# Designing a nanobody against the toxin BrnT

How does a binder grip a surface that mixes charge, grease and exposed backbone? This site on BrnT, a toxin from the Cyanobacteriota/Melainabacteria group, sets acidic side chains beside hydrophobic ones and an accessible loop. Covering the hydrophobic parts can pay, but polar groups that lose their water need new partners.

Target sequence: MEDELILRDFEWDEQKNEANIINRGLDFEFASLIFLDNDRLRYNDNRKNYGELRYQTIGKAFESILFVAYTIRGSKIRIISARQANKKERSIYENSKENY

Starting nanobody: EVQLLESGGGLVQPGGSLRLSCAASGRISFSYKLAWFRQAPGKERELVSEISYLGKIKYADSVKGRFTISRDNSKNTLYLQMNSLKPEDTAVYYCNAKRYTGSGYENYWGQGTLVTVSS

Co-folded model of the target and the binder:
Amino acid sequence: MEDELILRDFEWDEQKNEANIINRGLDFEFASLIFLDNDRLRYNDNRKNYGELRYQTIGKAFESILFVAYTIRGSKIRIISARQANKKERSIYENSKENY
Amino acid sequence: EVQLLESGGGLVQPGGSLRLSCAASGRISFSYKLAWFRQAPGKERELVSEISYLGKIKYADSVKGRFTISRDNSKNTLYLQMNSLKPEDTAVYYCNAKRYTGSGYENYWGQGTLVTVSS
Repeated sequence: MEDELILRDFEWDEQKNEANIINRGLDFEFASLIFLDNDRLRYNDNRKNYGELRYQTIGKAFESILFVAYTIRGSKIRIISARQANKKERSIYENSKENY
Repeated sequence: EVQLLESGGGLVQPGGSLRLSCAASGRISFSYKLAWFRQAPGKERELVSEISYLGKIKYADSVKGRFTISRDNSKNTLYLQMNSLKPEDTAVYYCNAKRYTGSGYENYWGQGTLVTVSS
């Protein structure tokens, strides 16, 4: 069988990743772990014209609740930006779990 | 805070083998990248091998097929099995644990263990 746990391949601009590590202490590889969170929230981002559909997700990786902006290119998820969820986003995430 | 302590370095002949160990004083979860680096005299510190989040492993080209990185979570220990050693593997080997989870920088280094490969 092909990649049984290669749930998704990820890609990103490495210069943006390095800046995110320096400025936020968060690398995109760690951020990609929220895609294993079955409780993650997904949104379309209709505010920008990038020639591709953009998505946003709020999800959990270990103790961190993160906000990730991404697009899909073929079989890969391209991470555009990642940060910790703010208080409002964290509350939305936690409340969605409580409503089974 | 995490403290790292390397052991297993020493003098070995070309073609020989050594196993390095790195014991951690604090719990190392799967949210850490664990790595071995080395620094030869007069050279910059370089990555030898890394276990990333979820256990993804990579090696420097110069050691592929000869070195094997592993971890034993029950002993909170990182290992480096070094086979077919060459004189150019002579260096101080450092254990490294880092975590970039958005809550700040965590980047811990051990004191290093010397590996000398010489006839």

Residues are numbered sequentially along each chain, not by an antibody scheme. Every structure and outcome here is a computed prediction, not a laboratory measurement. Each design is built from and compared with the parent, the best design so far.

## Design 1: F30G

Problem: The binder's Phe30, in CDR1, rests against target Phe62. What happens without its ring?

Solution: Predicted binding is essentially unchanged, so the parent stays. Gly30 only grazes Phe62, and binder Tyr105 stops packing against target Gly25. The aromatic contact seems to contribute little.

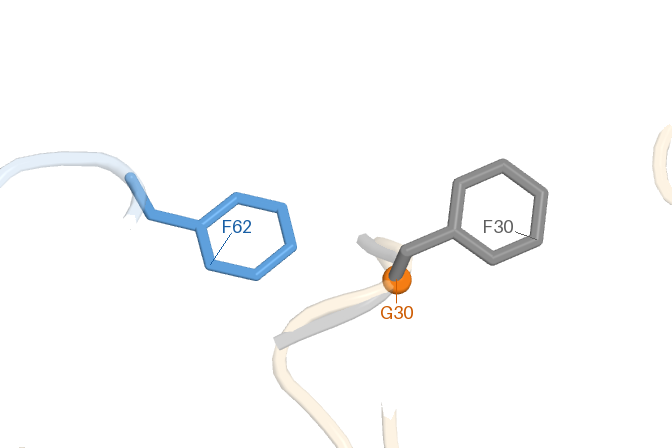
F30G beside target Phe62, with the old side chain gray, the new one orange and target residues blue. Each close-up shows one of several predicted models, with close polar atoms joined by dashes; some don't hold up in repeat predictions, and the text doesn't count them.

## Design 2: F30Y, Y53M, G102Y

Problem: Binder Phe30 touches target Phe62. In CDR2, Tyr53 hydrogen-bonds to target Asp27 and lies against Asp27, Glu29, Phe30 and Leu33. In CDR3, Gly102 shares a backbone hydrogen bond with target Gly25. Can all three change together?

Solution: The combination is computed to be very unfavorable and is discarded. No reliable bound arrangement emerges, and the blame cannot be assigned to one mutation.

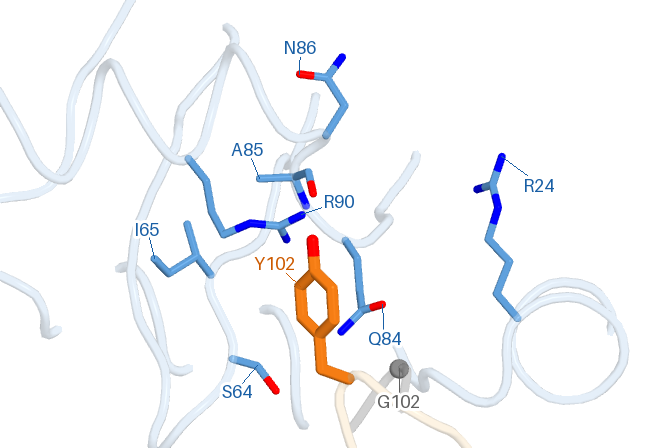
G102Y overlaid on the parent's pose, near target Arg24, Ser64 and Gln84.

## Design 3: G102L

Problem: Binder Gly102 bonds to target Gly25 through its backbone, which leucine also has. Can leucine stand in?

Solution: Predicted binding is sharply reduced, and the model cannot place the nanobody with confidence. Glycine probably allows a close approach or a loop shape that leucine does not. The parent stays.

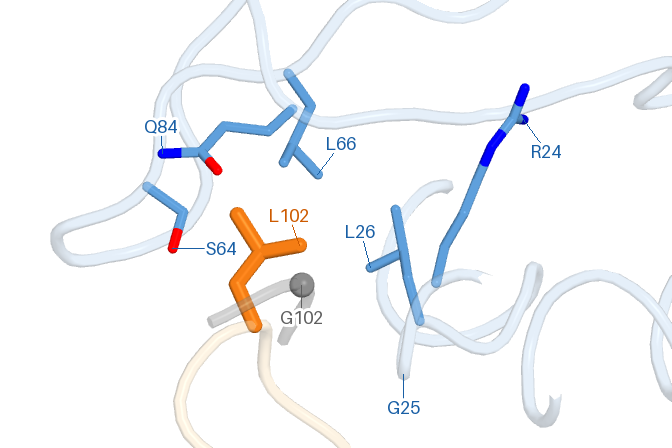
G102L among target Arg24, Gly25, Leu26 and Gln84.

## Design 4: G102H

Problem: Histidine is flat and can form hydrogen bonds. How does it fare in place of binder Gly102, against the backbone of target Gly25?

Solution: It too is computed to be strongly unfavorable, with no dependable pose, and is dropped. Since polar and greasy replacements both fail, size or backbone geometry is the likelier obstacle.

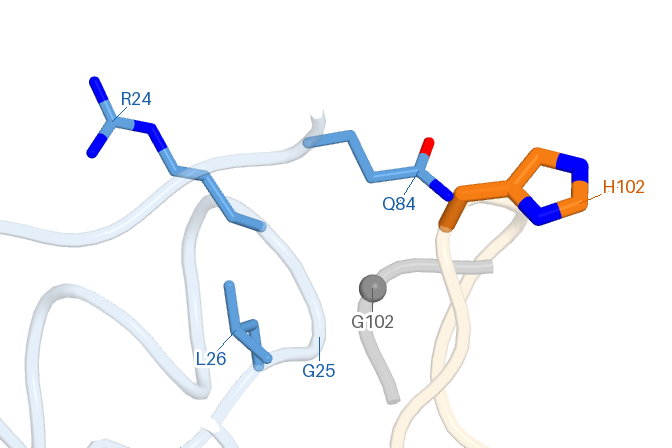
G102H overlaid on the parent's pose, near target Arg24, Gly25, Leu26 and Gln84.

## Design 5: S52I, G102Y, Y105R

Problem: Binder Ser52, in CDR2, hydrogen-bonds to target Glu29, and Gly102 to target Gly25. Tyr105, in CDR3, covers target Ile21, Ile22 and Gly25 and bonds to the isoleucines' backbone. What does replacing all three do?

Solution: Predicted binding is greatly reduced, no convincing complex forms, and the parent stays. Bulk at position 102 could be enough to explain this, so we learn little about the other mutations.

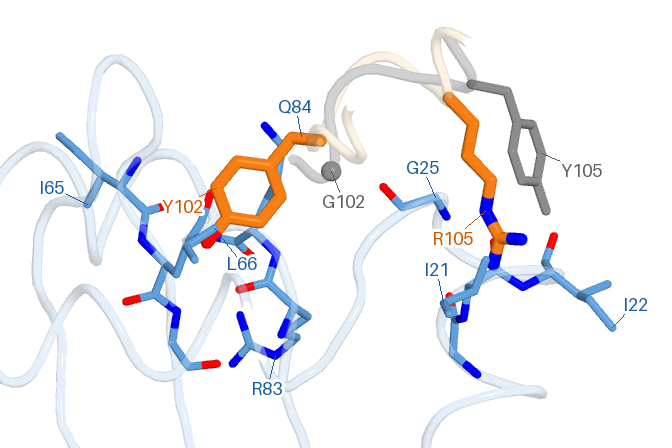
G102Y and Y105R overlaid on the parent's pose, near target Ile21, Ile22, Gly25 and Gln84.

## Design 6: S52D

Problem: The hydroxyl of binder Ser52 hydrogen-bonds to target Glu29. Will aspartate, also small and polar, serve?

Solution: The mutation is computed to be highly unfavorable and is rejected, with the pose left uncertain. Aspartate normally cannot donate a side-chain hydrogen bond, and its negative charge probably repels Glu29.

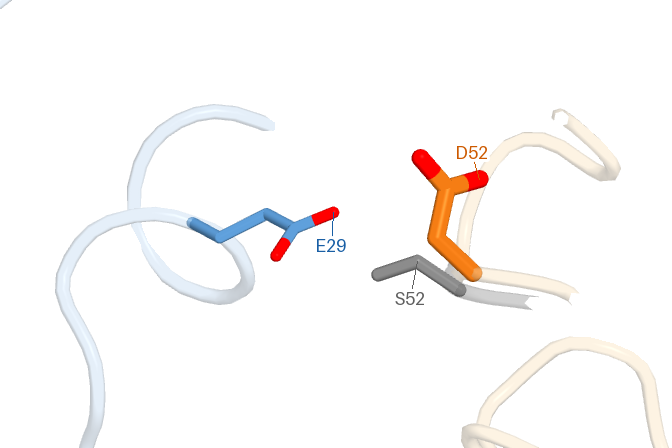
S52D next to target Glu29.

## Design 7: Y105T

Problem: Binder Tyr105 lies against target Ile21, Ile22 and Gly25, with hydrogen bonds to the isoleucines' backbone. What follows when it shrinks to threonine?

Solution: Predicted binding is improved, and Y105T enters the parent. Thr105 merely brushes Ile21 and Gly25, so contacts do not explain the gain. Perhaps the smaller residue lets CDR3 settle more comfortably.

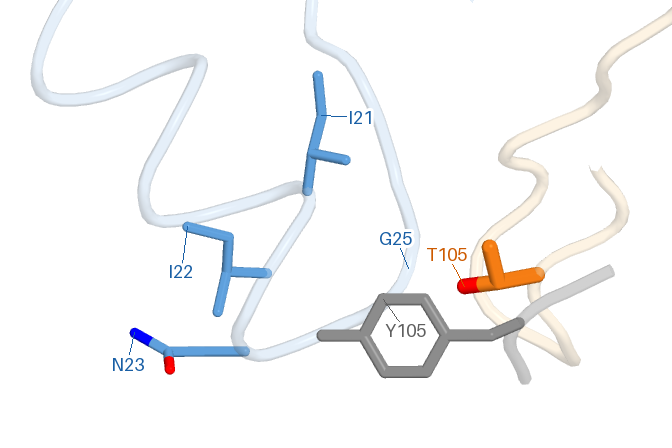
Y105T near target Ile21, Ile22, Asn23 and Gly25.

## Design 8: G104H

Problem: Binder Gly104, also in CDR3, makes only glancing contact with target Gly25. How does histidine do here?

Solution: The mutation is computed to be favorable and is carried forward. His104 still only skims Gly25, and binder Lys33 loses its salt bridge to target Asp27, leaving the gain without an evident cause. Unlike position 102, this glycine position accepts a ring.

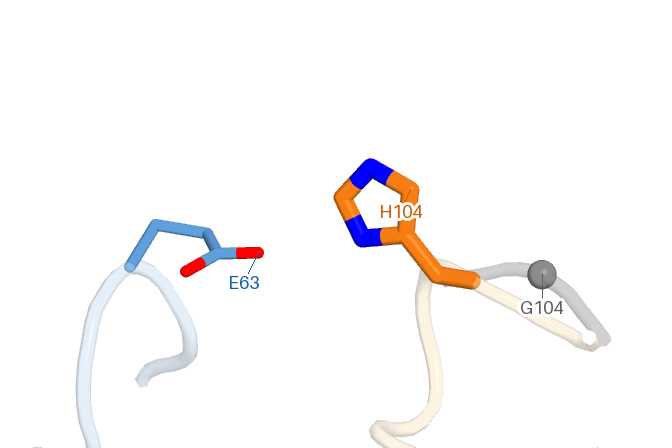
G104H with target Glu63.

## Design 9: T101L

Problem: Binder Thr101, in CDR3, packs against target Phe30 while its backbone hydrogen-bonds to target Gly25 and Ser64. Does a larger, greasier side chain suit it?

Solution: Predicted binding is much reduced, so threonine stays. Leu101 keeps the Gly25 and Phe30 contacts, but its backbone bonds to target Gln84 instead of Ser64. Binder Tyr100 loses its backbone bond to target Asp27, although Lys33 regains its salt bridge there. The extra bulk likely shifts the loop out of alignment.

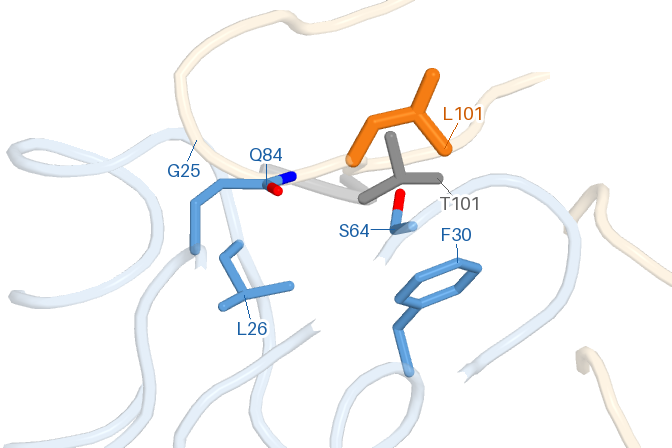
T101L among target Gly25, Phe30, Ser64 and Gln84.

## Design 10: Y53T

Problem: Binder Tyr53 hydrogen-bonds to target Asp27 and spreads across Asp27, Glu29, Phe30 and Leu33. Can threonine, with its own hydroxyl, do that job?

Solution: Predicted binding is reduced, and the parent stays. Thr53 hydrogen-bonds with Glu29 and touches Leu33, but misses Asp27 and target Phe30. CDR1 rearranges: binder Ser29 replaces binder Phe30 against target Phe62, Ser31 meets target Phe30, and Lys33 bridges to Asp27 again. These contacts apparently cannot make up for tyrosine's reach and broad face.

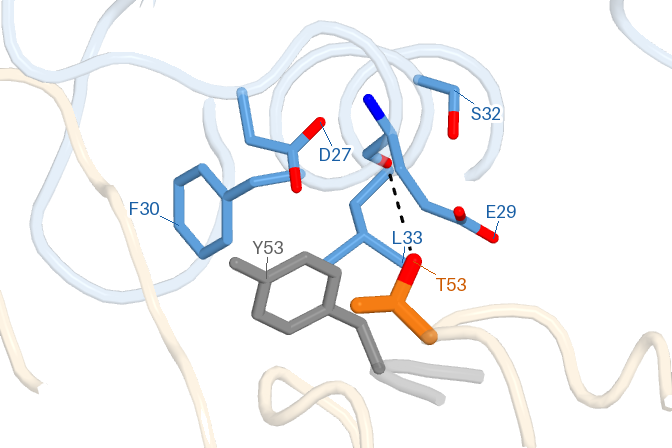
Y53T near target Asp27, Glu29, Phe30 and Leu33.

## Design 11: K33P

Problem: Binder Lys33, in CDR1, forms a salt bridge with target Glu29. What does proline do in its place?

Solution: It is computed to be severely unfavorable, yields no trustworthy pose and is discarded. Proline removes the positive charge and constrains the backbone, and either could be responsible.

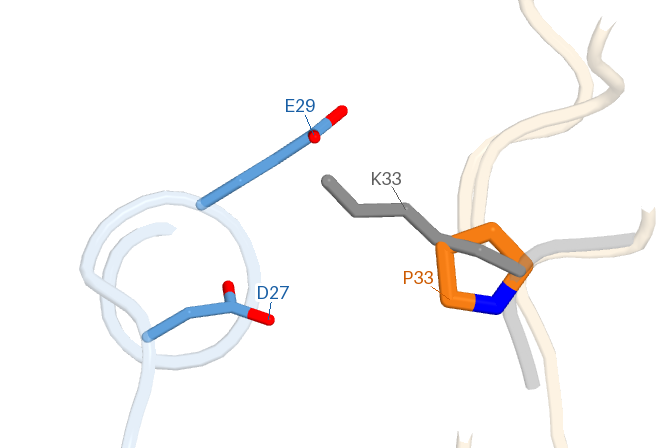
K33P overlaid on the parent's pose, near target Asp27 and Glu29.

## Design 12: F30G

Problem: The parent now carries Y105T and G104H, and its Phe30 still leans on target Phe62. Does removing the ring matter in this setting?

Solution: Once more, predicted binding is about the same, and the parent is retained. Gly30 hardly reaches Phe62, supporting the idea that this contact is dispensable.

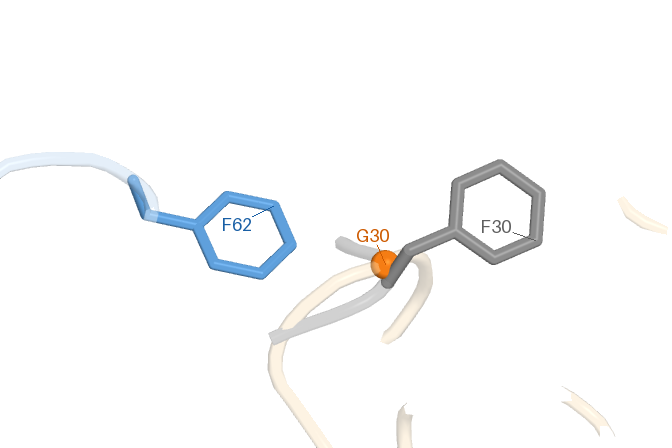
F30G in the updated parent, beside target Phe62.

## Design 13: Y53K, L54I, T101M

Problem: Binder Tyr53 bonds to target Asp27 and covers the patch around target Phe30, while neighboring Leu54 touches target Leu33. Thr101 meets target Gly25, Phe30 and Ser64. How do lysine, isoleucine and methionine compare?

Solution: Predicted binding is drastically reduced, no pose is credible, and the parent stays. Lysine might seem suited to the nearby acids, but positions 53 and 101 have each proved sensitive alone. The individual effects cannot be separated here.

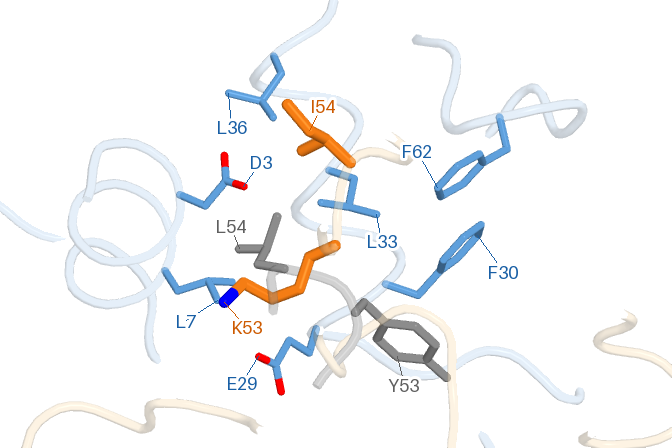
Y53K and L54I near target Glu29, Phe30, Leu33 and Phe62.

## Design 14: S29D, K58H, S103R

Problem: Binder Ser29, in CDR1, and Lys58, in CDR2, have no lasting contact with the target. Ser103, in CDR3, initially hydrogen-bonded to target Gln84 but now only grazes it and Ser64. What do these three mutations bring?

Solution: Together they are computed to be favorable, and all enter the parent. Asp29 and His58 make no steady contact either, while Arg103 lies against target Glu63 and hydrogen-bonds to its backbone. Arginine's reach is a plausible explanation, but it is not tested alone, and the other mutations may act indirectly.

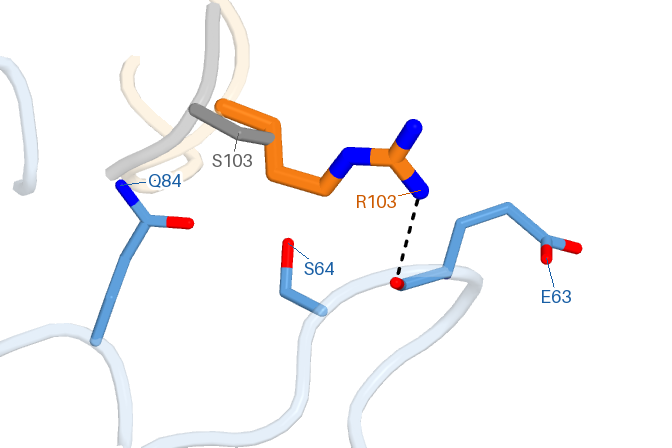
S103R near target Glu63, Ser64 and Gln84.

## Design 15: F30M

Problem: Binder Phe30 sits against target Phe62. Does a flexible hydrophobic chain behave differently from the ring?

Solution: Predicted binding is practically unchanged, so phenylalanine remains. Met30 also packs against Phe62. With glycine tolerated as well, this position appears to have little preference among the three.

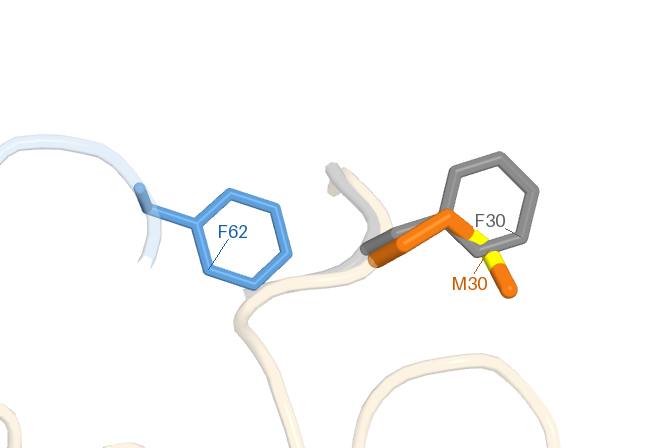
F30M beside target Phe62.

## Design 16: F30V, Y53G, T105Y

Problem: Binder Phe30 touches target Phe62, Tyr53 spans target Asp27, Glu29, Phe30 and Leu33, and Thr105 brushes target Gly25. What if the first two shrink and the third returns to tyrosine?

Solution: The set is computed to be markedly unfavorable and is dropped. Val30 touches target Leu33 and Phe62, binder Asp29 reaches Phe62 and Ser31 meets target Phe30, but Gly53 and Tyr105 hold no steady contact. Binder Lys33 loses its salt bridge to target Glu29, binder Glu50 is no longer near that like charge, and Gly102 loses a backbone bond to target Gln84. Removing Tyr53 and undoing Y105T are both suspects, given the earlier single mutations.

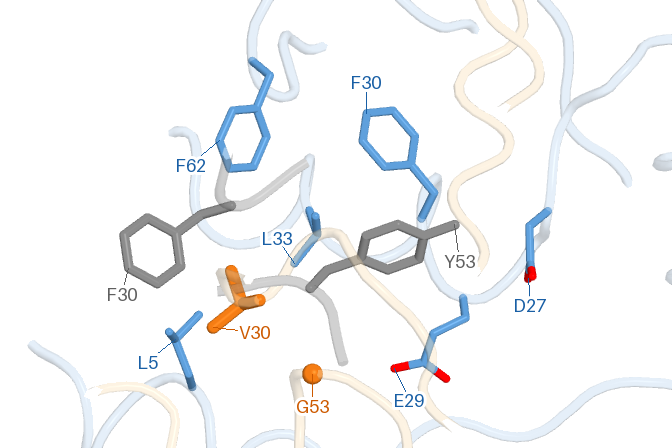
Y53G and F30V near target Asp27, Glu29, Phe30, Leu33 and Phe62.

## Design 17: G102S

Problem: The backbone of binder Gly102 now hydrogen-bonds to target Gly25 and Gln84. Is there room for a side chain as small as serine's?

Solution: Predicted binding is reduced, though less than with leucine or histidine, and glycine stays. Ser102 keeps the Gly25 bond and touches target Leu26, but loses the bond to Gln84. Even a small side chain seems to disturb the fit.

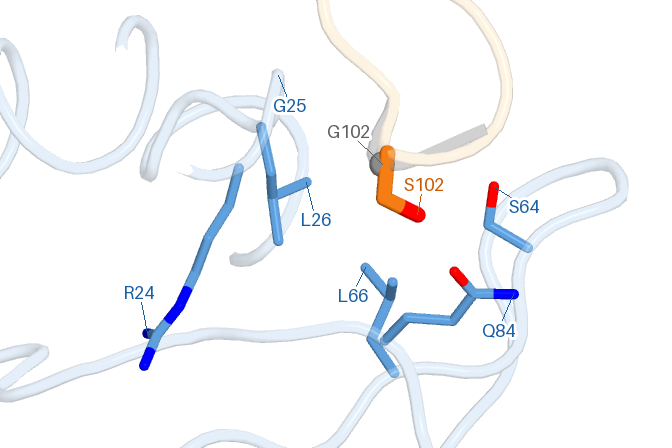
G102S among target Gly25, Leu26, Ser64 and Gln84.

## What this target wants

The best design overall is Design 14, carrying S29D, K58H, S103R, G104H and Y105T. Its modelled interface is confident, and its predicted binding is greatly improved over the start.

Final sequence: EVQLLESGGGLVQPGGSLRLSCAASGRIDFSYKLAWFRQAPGKERELVSEISYLGKIHYADSVKGRFTISRDNSKNTLYLQMNSLKPEDTAVYYCNAKRYTGRHTENYWGQGTLVTVSS

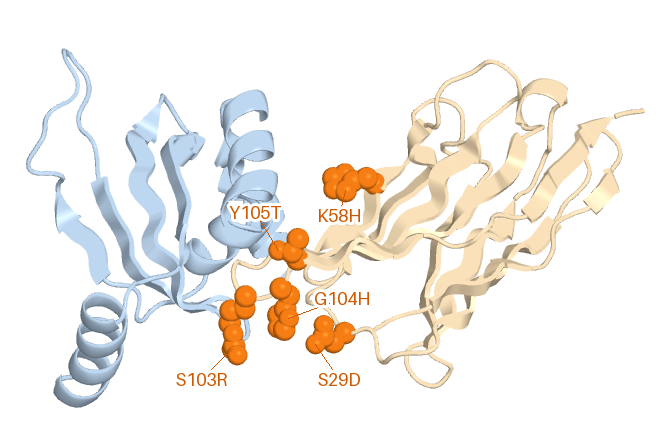
The final complex, with the target pale blue, the binder pale orange and side chains that differ from the start as orange spheres.

The predictions favor a CDR3 that fits closely along the target's backbone. Binder Tyr100, never varied, packs against target Ile21, Leu26 and Asp27 and pairs with the Asp27 backbone. Position 101 favors compact threonine over leucine, and position 102 favors glycine over every replacement tried; both bond to target Gly25. Arginine at 103, histidine at 104 and threonine at 105 complete the preferred loop, though arginine's own contribution is unproven and the other two gains lack a clear structural cause.

Around target Asp27 and Glu29, the predictions favor complementary partners: lysine at binder position 33 and a small hydrogen-bond donor at 52. Tyrosine at 53 suits the mixed surface, bonding to Asp27 while covering target Phe30 and Leu33. Binder Leu54 adds hydrophobic contact with target Met1, Leu33 and Phe62, whereas binder position 30 tolerates glycine or methionine.

The changes to avoid, by these predictions, are a side chain at binder position 102, extra bulk at 101, a small residue at 53, negative charge at 52 and proline at 33.